Mutating a minibinder against a luciferase domain-containing protein

The target, a luciferase domain-containing protein from unclassified Candidatus Rokubacteria: MAARLNEALGGWSGVRITPMFGRWGYFVGETLFACFPLKEKERDLWIRLSTDDQARALRGGRIRPHRRFARRGWVELDVEAPEDVSRALAWLRRAHALASRTARIDEHKEA

The starting binder, a helical protein of 94 residues: MSEFEERIRRRVEFVLDKVAEDPDNKEAIREAIDELEELLERLERRGGSSEHLINVVELILMLLYEFQGSPARAEYVREAIRKLKRRLEALERQ

This is the structural model for those sequences.
Amino acid sequence: MAARLNEALGGWSGVRITPMFGRWGYFVGETLFACFPLKEKERDLWIRLSTDDQARALRGGRIRPHRRFARRGWVELDVEAPEDVSRALAWLRRAHALASRTARIDEHKEA
Amino acid sequence: MSEFEERIRRRVEFVLDKVAEDPDNKEAIREAIDELEELLERLERRGGSSEHLINVVELILMLLYEFQGSPARAEYVREAIRKLKRRLEALERQ
């Protein structure tokens, strides 16, 4: 499943994919917006959403609040099959958009 | 960076140094997580232009959480901490 996620996300604007201590990290600039386990036994995709998007994601019942970072907009989604990747992409696009706004803020502050 | 944010940044750096001293110490990692979670809450309550420091502290917490659940070799932990400290130092120049 990681290979499918990497292929799908790799074409998105500004996305860097790099290993990060047991997970693939999906970044725009220095902003992490998702991560997925390297270990084949683990299936929990973490996605960072705005507060509003998190509330919508959680209403569906297939997505759960992140065990530690829920207050910061993070959710967990199990990705075990290709259709799980397809369902995750809608939320990943929203996470990517949020991270892209943050990355633009970083560039302005550093300038 | 504000004086408030700079104090938190330095505290985060100190916590990372403590972890690097004994990366196999699960109790020390747990204590670091607890302290960093408290610091993150303080940053979030403050609001304003703390977003980049918040993002770095969040990344550190994700790393420590992974180390707590699956202890890594000490050399991996130290290398990870070195990288995170560079991210933290980059914020100082803003």

The site combines nonpolar target residues (M20, F21, F27, L32, W46, F69, W74) with many arginines, including R23, R48, R68, R71 and R72, and the acidic E30 and D106. The binder's third helix lies across it, while glutamates on its second helix pair with arginines. Each variant is compared with the working design, initially the starting binder. Nothing here has been made or assayed; all structures and binding effects are predictions.

The first variant combines I33->E, E41->Q and E58->K, and its predicted effect on binding is strongly unfavorable. No reliable pose emerges. Binder E41 and E58 had formed salt bridges with target R71 and R72, respectively, while I33 only grazed target R68. Removing both acids and putting lysine among arginines plausibly turns attraction into repulsion.

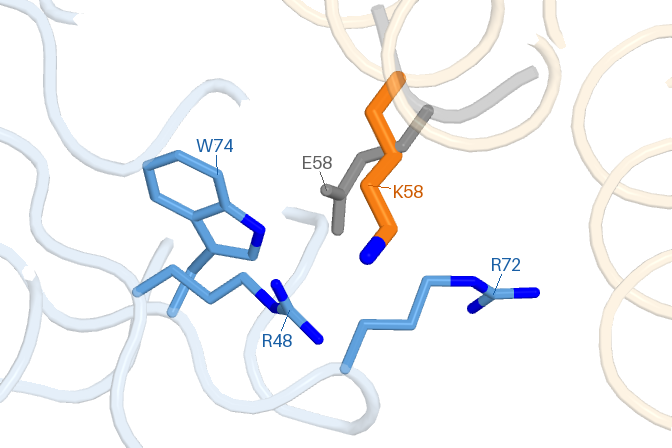
E58->K beside target R48, R72 and W74, with the old side chain gray, the new one orange and target residues blue. These views use one predicted model apiece and draw its polar contacts as dashes; the text goes by what most predictions agree on, which may be fewer bonds.

For binding, I54->V, L61->V and E66->D together are predicted to be highly beneficial. Binder E66 had a salt bridge with target R23. The shorter D66 nestles against the target stretch from M20 to R23 and hydrogen-bonds to the backbone of F21 and G22. V61 still touches target F69, while V54 gives up the contact with target R72. The backbone bonds are an appealing explanation, though the mutations are not tested separately. This becomes the working design.

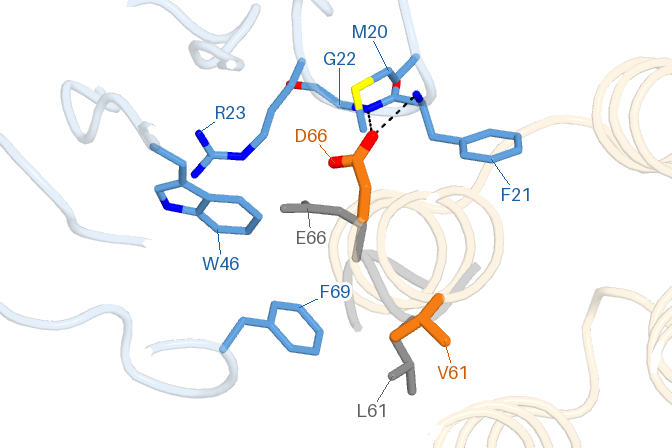
E66->D and L61->V with target M20, F21, G22, R23 and F69.

With V54->A, N55->Q and L59->K in place, the binder is predicted to outperform the working design. Binder L59 rested on target F27 and L32. Lysine keeps the F27 contact and adds a salt bridge to target E30, probably suiting a spot where an aromatic ring and an acid lie close together. Position 55 trades a hydrogen bond to target D106 for packing on T102, and position 54 stays clear of the target. All three mutations are carried forward.

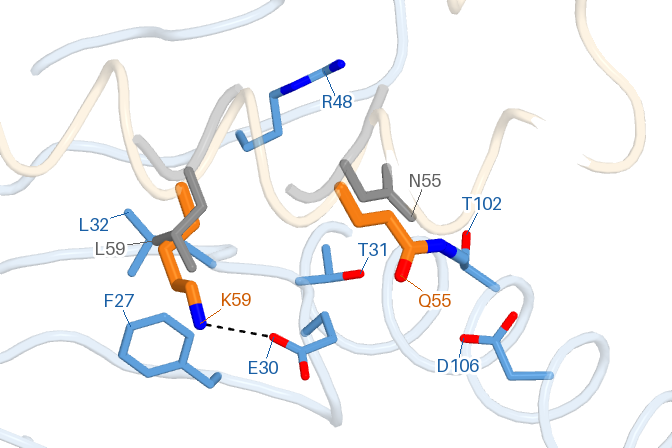
L59->K and N55->Q with target F27, E30, L32, T102 and D106.

The computed verdict on V61->L, D66->Y and R87->K is strongly unfavorable. The variant has no dependable pose. Leucine at 61 was accommodated in the starting binder, and lysine retains the charge that paired binder R87 with target E30. Suspicion therefore falls on tyrosine, which may be too bulky for the niche D66 occupies.

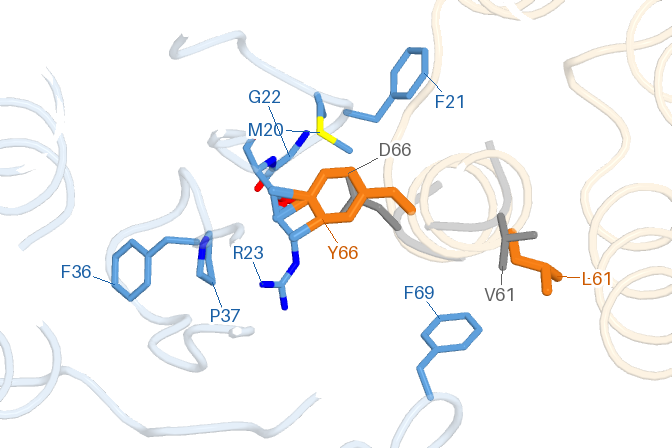
D66->Y and V61->L near target M20, F21, G22, R23 and F69.

Q55->M, K59->N and Q94->Y are predicted to do great harm to binding. Binder M55 extends its packing from target T102 to T31 and D106, and N59 hydrogen-bonds to the backbone of target E30 and L32. However, the lysine's salt bridge and F27 contact disappear, as does binder V56's contact with target E30. Position 94 remains peripheral. The new contacts apparently cannot replace the old ones.

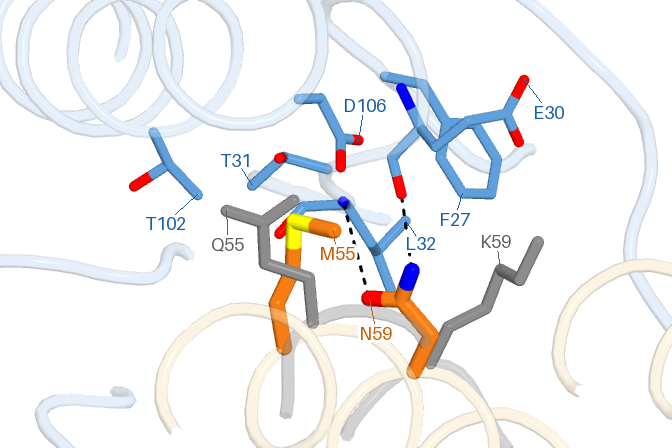
Q55->M and K59->N with target F27, E30, T31, L32, T102 and D106.

Carrying L40->A, L63->M and D66->Y, the binder is expected to fall far short of the working design. Binder Y66 packs on target F21, R23 and W46 and hydrogen-bonds to R23, but lacks aspartate's bonds to the F21 and G22 backbone. A40 scarcely reaches target R72, and M63 loses target M20. Any of these losses could contribute.

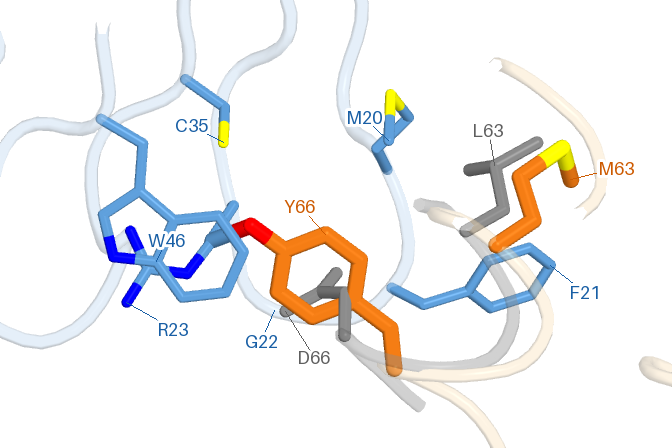
D66->Y and L63->M with target M20, F21, G22, R23 and W46.

For E58->N, D66->Q and Q94->D, the prediction is highly unfavorable. No convincing complex forms in the model. Binder E58 had bridged target R48 and R72, and D66 had held the backbone beside target R23, whereas Q94 was marginal. Amides can still hydrogen-bond, but they lack the charge that probably helps here.

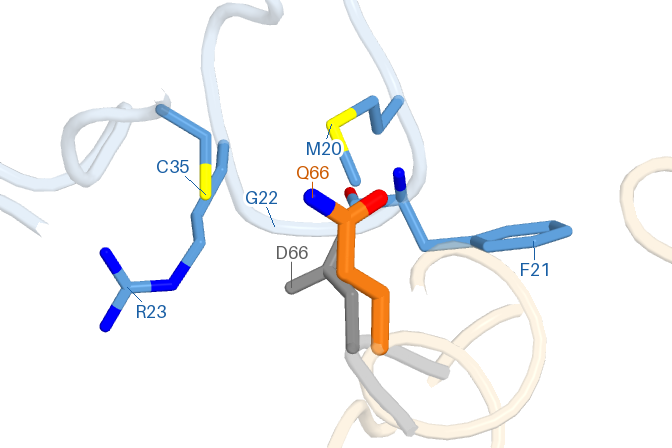
D66->Q, laid onto the earlier design's pose, near target M20, F21, G22 and R23.

The combination of I33->L, E37->R, E58->A and K59->M is computed to be very damaging to binding. Its placement is uncertain. It removes the salt bridges from binder E37 to target R68, from binder E58 to target R48 and R72, and from binder K59 to target E30. Arginine at 37 may also repel its former partner, while the change at 33 is conservative.

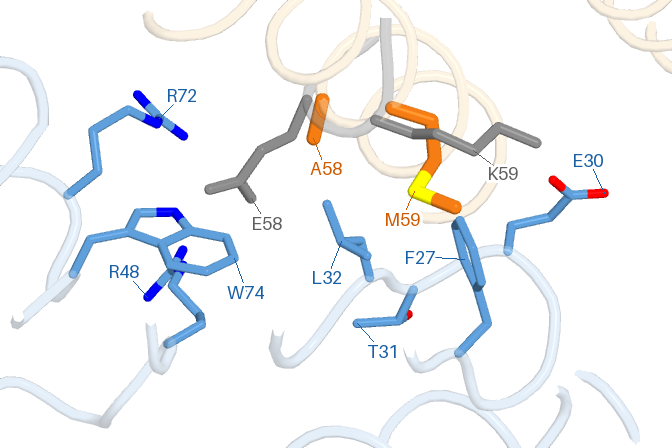
K59->M and E58->A, laid onto the earlier design's pose, near target F27, E30, R48, R72 and W74.

With L40->W, Y65->E and R87->Y, the binder is predicted to underperform the working design by a wide margin. The model settles on no trustworthy pose. Binder Y65 had covered target W46, H66, R68 and F69, a broad surface that glutamate is unlikely to fill. Tyrosine at 87 cannot form a salt bridge with target E30, and tryptophan at 40 may crowd target R72.

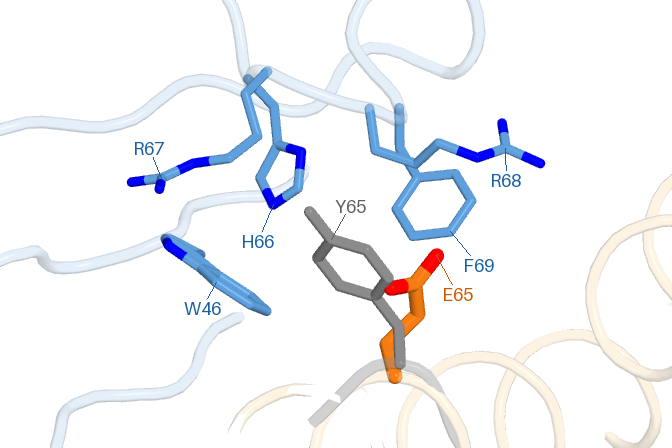
Y65->E, laid onto the earlier design's pose, near target W46, H66, R68 and F69.

L40->H, S49->Q and R87->W receive a strongly unfavorable prediction. This variant also lacks a credible pose. Binder S49 only brushed target K109, so the likelier causes are the disturbance of L40's packing on target R72 and the loss of R87's charge beside target E30.

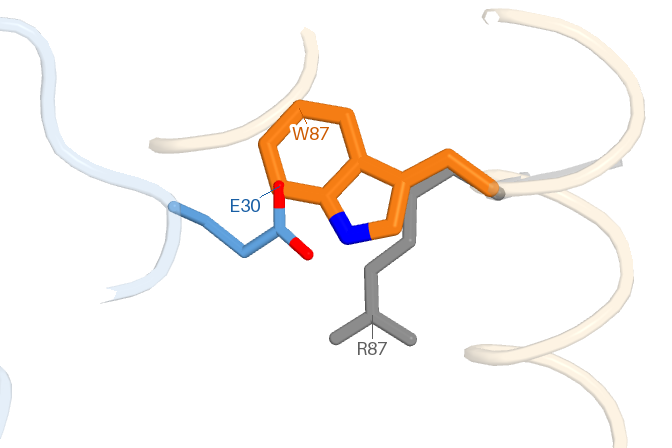
R87->W, laid onto the earlier design's pose, near target E30.

In the model, H52->K, Q55->E and K59->L are severely detrimental to binding. Binder H52 had hydrogen-bonded to target D106, but lysine sits beside the like-charged target K109 instead. E55 hydrogen-bonds to target T31 yet brings its negative charge close to D106. L59 regains target L32 and forfeits the salt bridge to E30. Poorly matched charges probably outweigh the added packing.

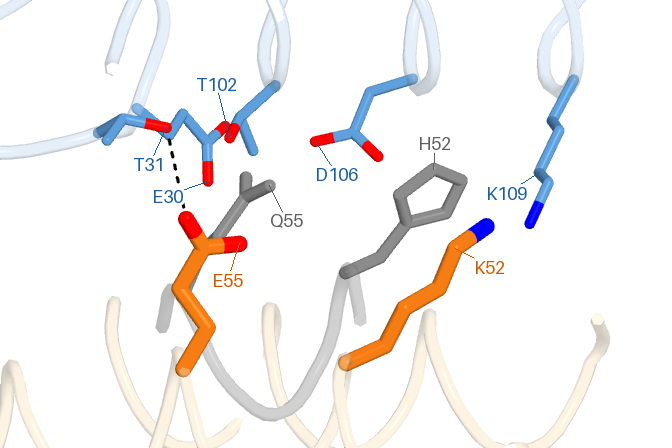
H52->K and Q55->E with target T31, T102, D106 and K109.

Bearing E6->R, H52->R, E58->Y and F67->L, the binder is predicted to surpass the working design. Binder R52 forms a salt bridge with target D106, where histidine offered a hydrogen bond. Y58 gives up glutamate's salt bridges but packs on target R48 and R72 and keeps the hydrogen bond to W74. Aromatic rings pair well with arginine, which may explain why this loss of charge is tolerated. Binder E37 also gains a salt bridge to target R72. L67 stays on target F21, and R6 is off the interface. The credit cannot be divided, and all four mutations enter the working design.

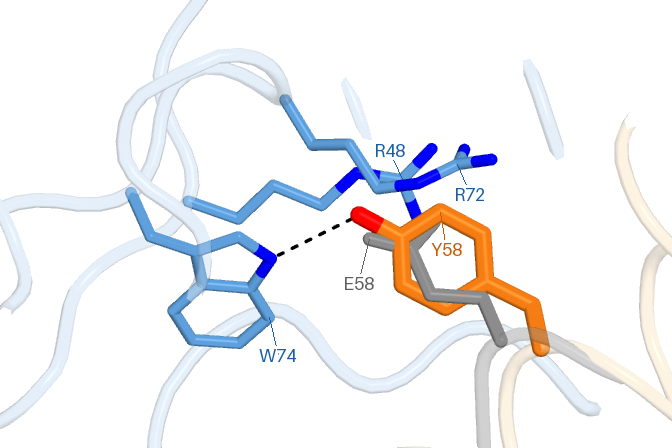
E58->Y with target R48, R72 and W74.

The predicted effect of L40->Y, E44->D, K59->Y and L67->M is unfavorable. Binder Y40 adds a hydrogen bond to target R48, and M67 stays on target F21. However, D44 seems too short to keep the salt bridge with target R72. Y59 packs on target M20 and F27 and avoids lysine's proximity to target R16, but loses the salt bridge to E30. The lost charge pairs may account for the decline.

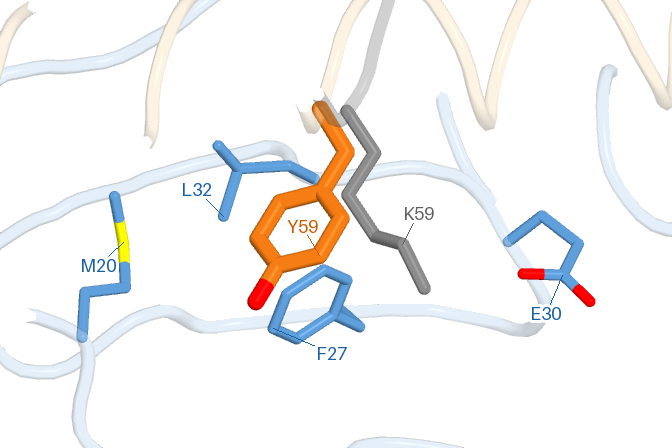
K59->Y with target M20, F27, E30 and L32.

For binding, E44->R, R52->E, V61->L and L63->R are expected to be very harmful. No pose can be assigned with confidence. Two mutations reverse charges that paired binder E44 with target R72 and binder R52 with target D106, and another puts a charge where L63 touched target M20. These seem likelier causes than the larger side chain against target F69 at position 61.

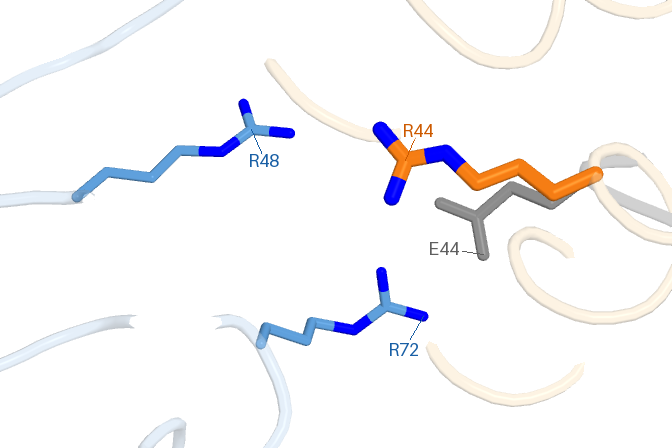
E44->R, laid onto the earlier design's pose, near target R48 and R72.

With Y58->E, L63->A and D66->Y, the binder is predicted to trail far behind the working design. The pose shifts. Binder E58 recovers a salt bridge with target R72, and A63 touches target F21 instead of M20. Y66 still touches target F21 and G22, but loses the backbone hydrogen bonds and the R23 salt bridge that D66 makes in the working design.

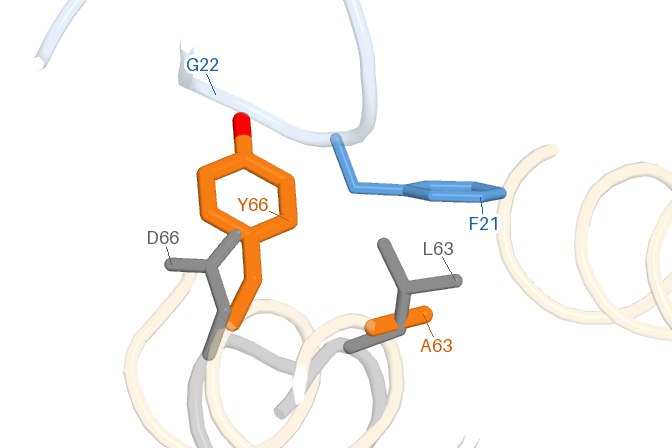
D66->Y and L63->A near target F21 and G22, with the old binder laid onto the new pose.

R46->E, Y58->E and D66->Y are computed to be strongly unfavorable. Binder position 46 has no lasting target contact either way, and positions 58 and 66 behave as in the previous variant, again in a shifted pose. Since L63 is intact here, its loss is not needed for a large drop.

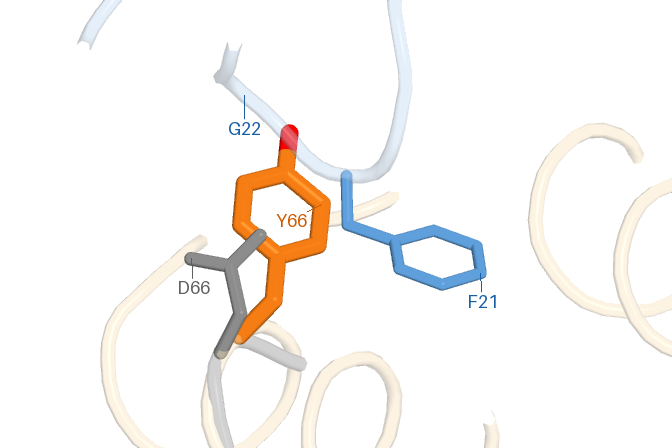
D66->Y near target F21 and G22, with the old binder laid onto the new pose.

K18->R, L63->A and D66->Y are predicted to impair binding greatly. The pose is unresolved. Binder K18 lies off the interface and Y58 is retained, which points to the lost hold of D66 and L63 on the target stretch from M20 to R23.

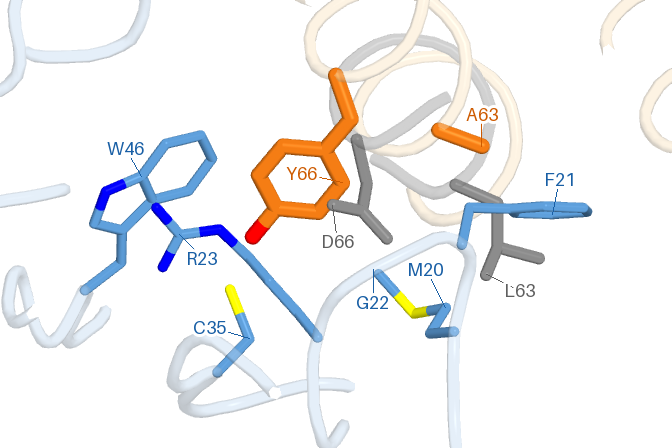
D66->Y and L63->A near target M20, F21, G22 and R23.

With L63->A, D66->Y and Q68->L in place, the binder is predicted to do far worse than the working design. It docks differently. Binder Y66 moves over to target F27 and E30, A63 loses contact, and L68, at a previously uninvolved position, lands on target M20 and F21. Tyrosine at 66 is never tried alone, but its recurrence in large predicted losses suggests that aspartate helps fix the binder's position.

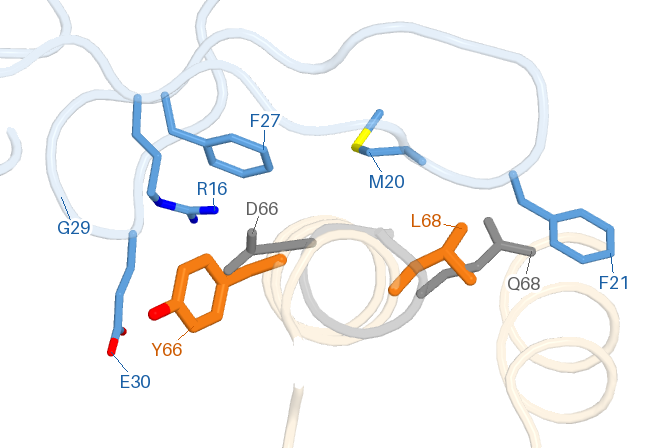
D66->Y and Q68->L near target M20, F21, F27 and E30, with the old binder laid onto the new pose.

The best design overall carries E6->R, H52->R, I54->A, N55->Q, E58->Y, L59->K, L61->V, E66->D and F67->L. It has a confidently modelled interface and is predicted to bind far better than the starting binder.

Its sequence is: MSEFERRIRRRVEFVLDKVAEDPDNKEAIREAIDELEELLERLERRGGSSERLAQVVYKIVMLLYDLQGSPARAEYVREAIRKLKRRLEALERQ

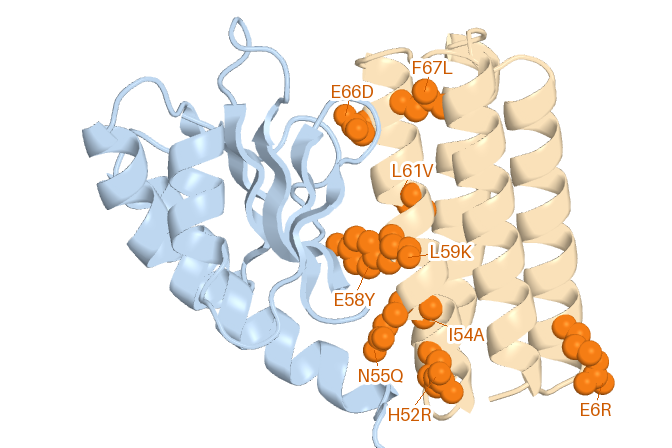
The whole final complex, with the target pale blue, the binder pale orange and side chains that differ from the start as orange spheres.

The predictions favor a binder with a short acid at position 66, where aspartate meets both the target backbone at F21 and G22 and the charge of R23. They favor nonpolar packing around it: binder V61, M62 and Y65 against the target surface around W46 and F69, and binder L63, L67, Y76, V77 and A80 against target M20 and F21. At binder position 58, tyrosine or glutamate can engage target R48, R72 and W74, with tyrosine present in the best design.

Around this core, the predictions favor matching charges locally. Binder D34, E37, E41 and E44 face target R68, R71 and R72, with L40 packing on R72. Binder K59 and R87 face target E30, binder R52 pairs with target D106, and the neutral Q55 bonds to the backbone of target T102. Because the mutations came in groups, these preferences are inferences. They argue against bulky or neutral replacements at 66, positive charges facing the target's arginines, acids beside its D106, and giving up the charge at 59 or 87 for more packing.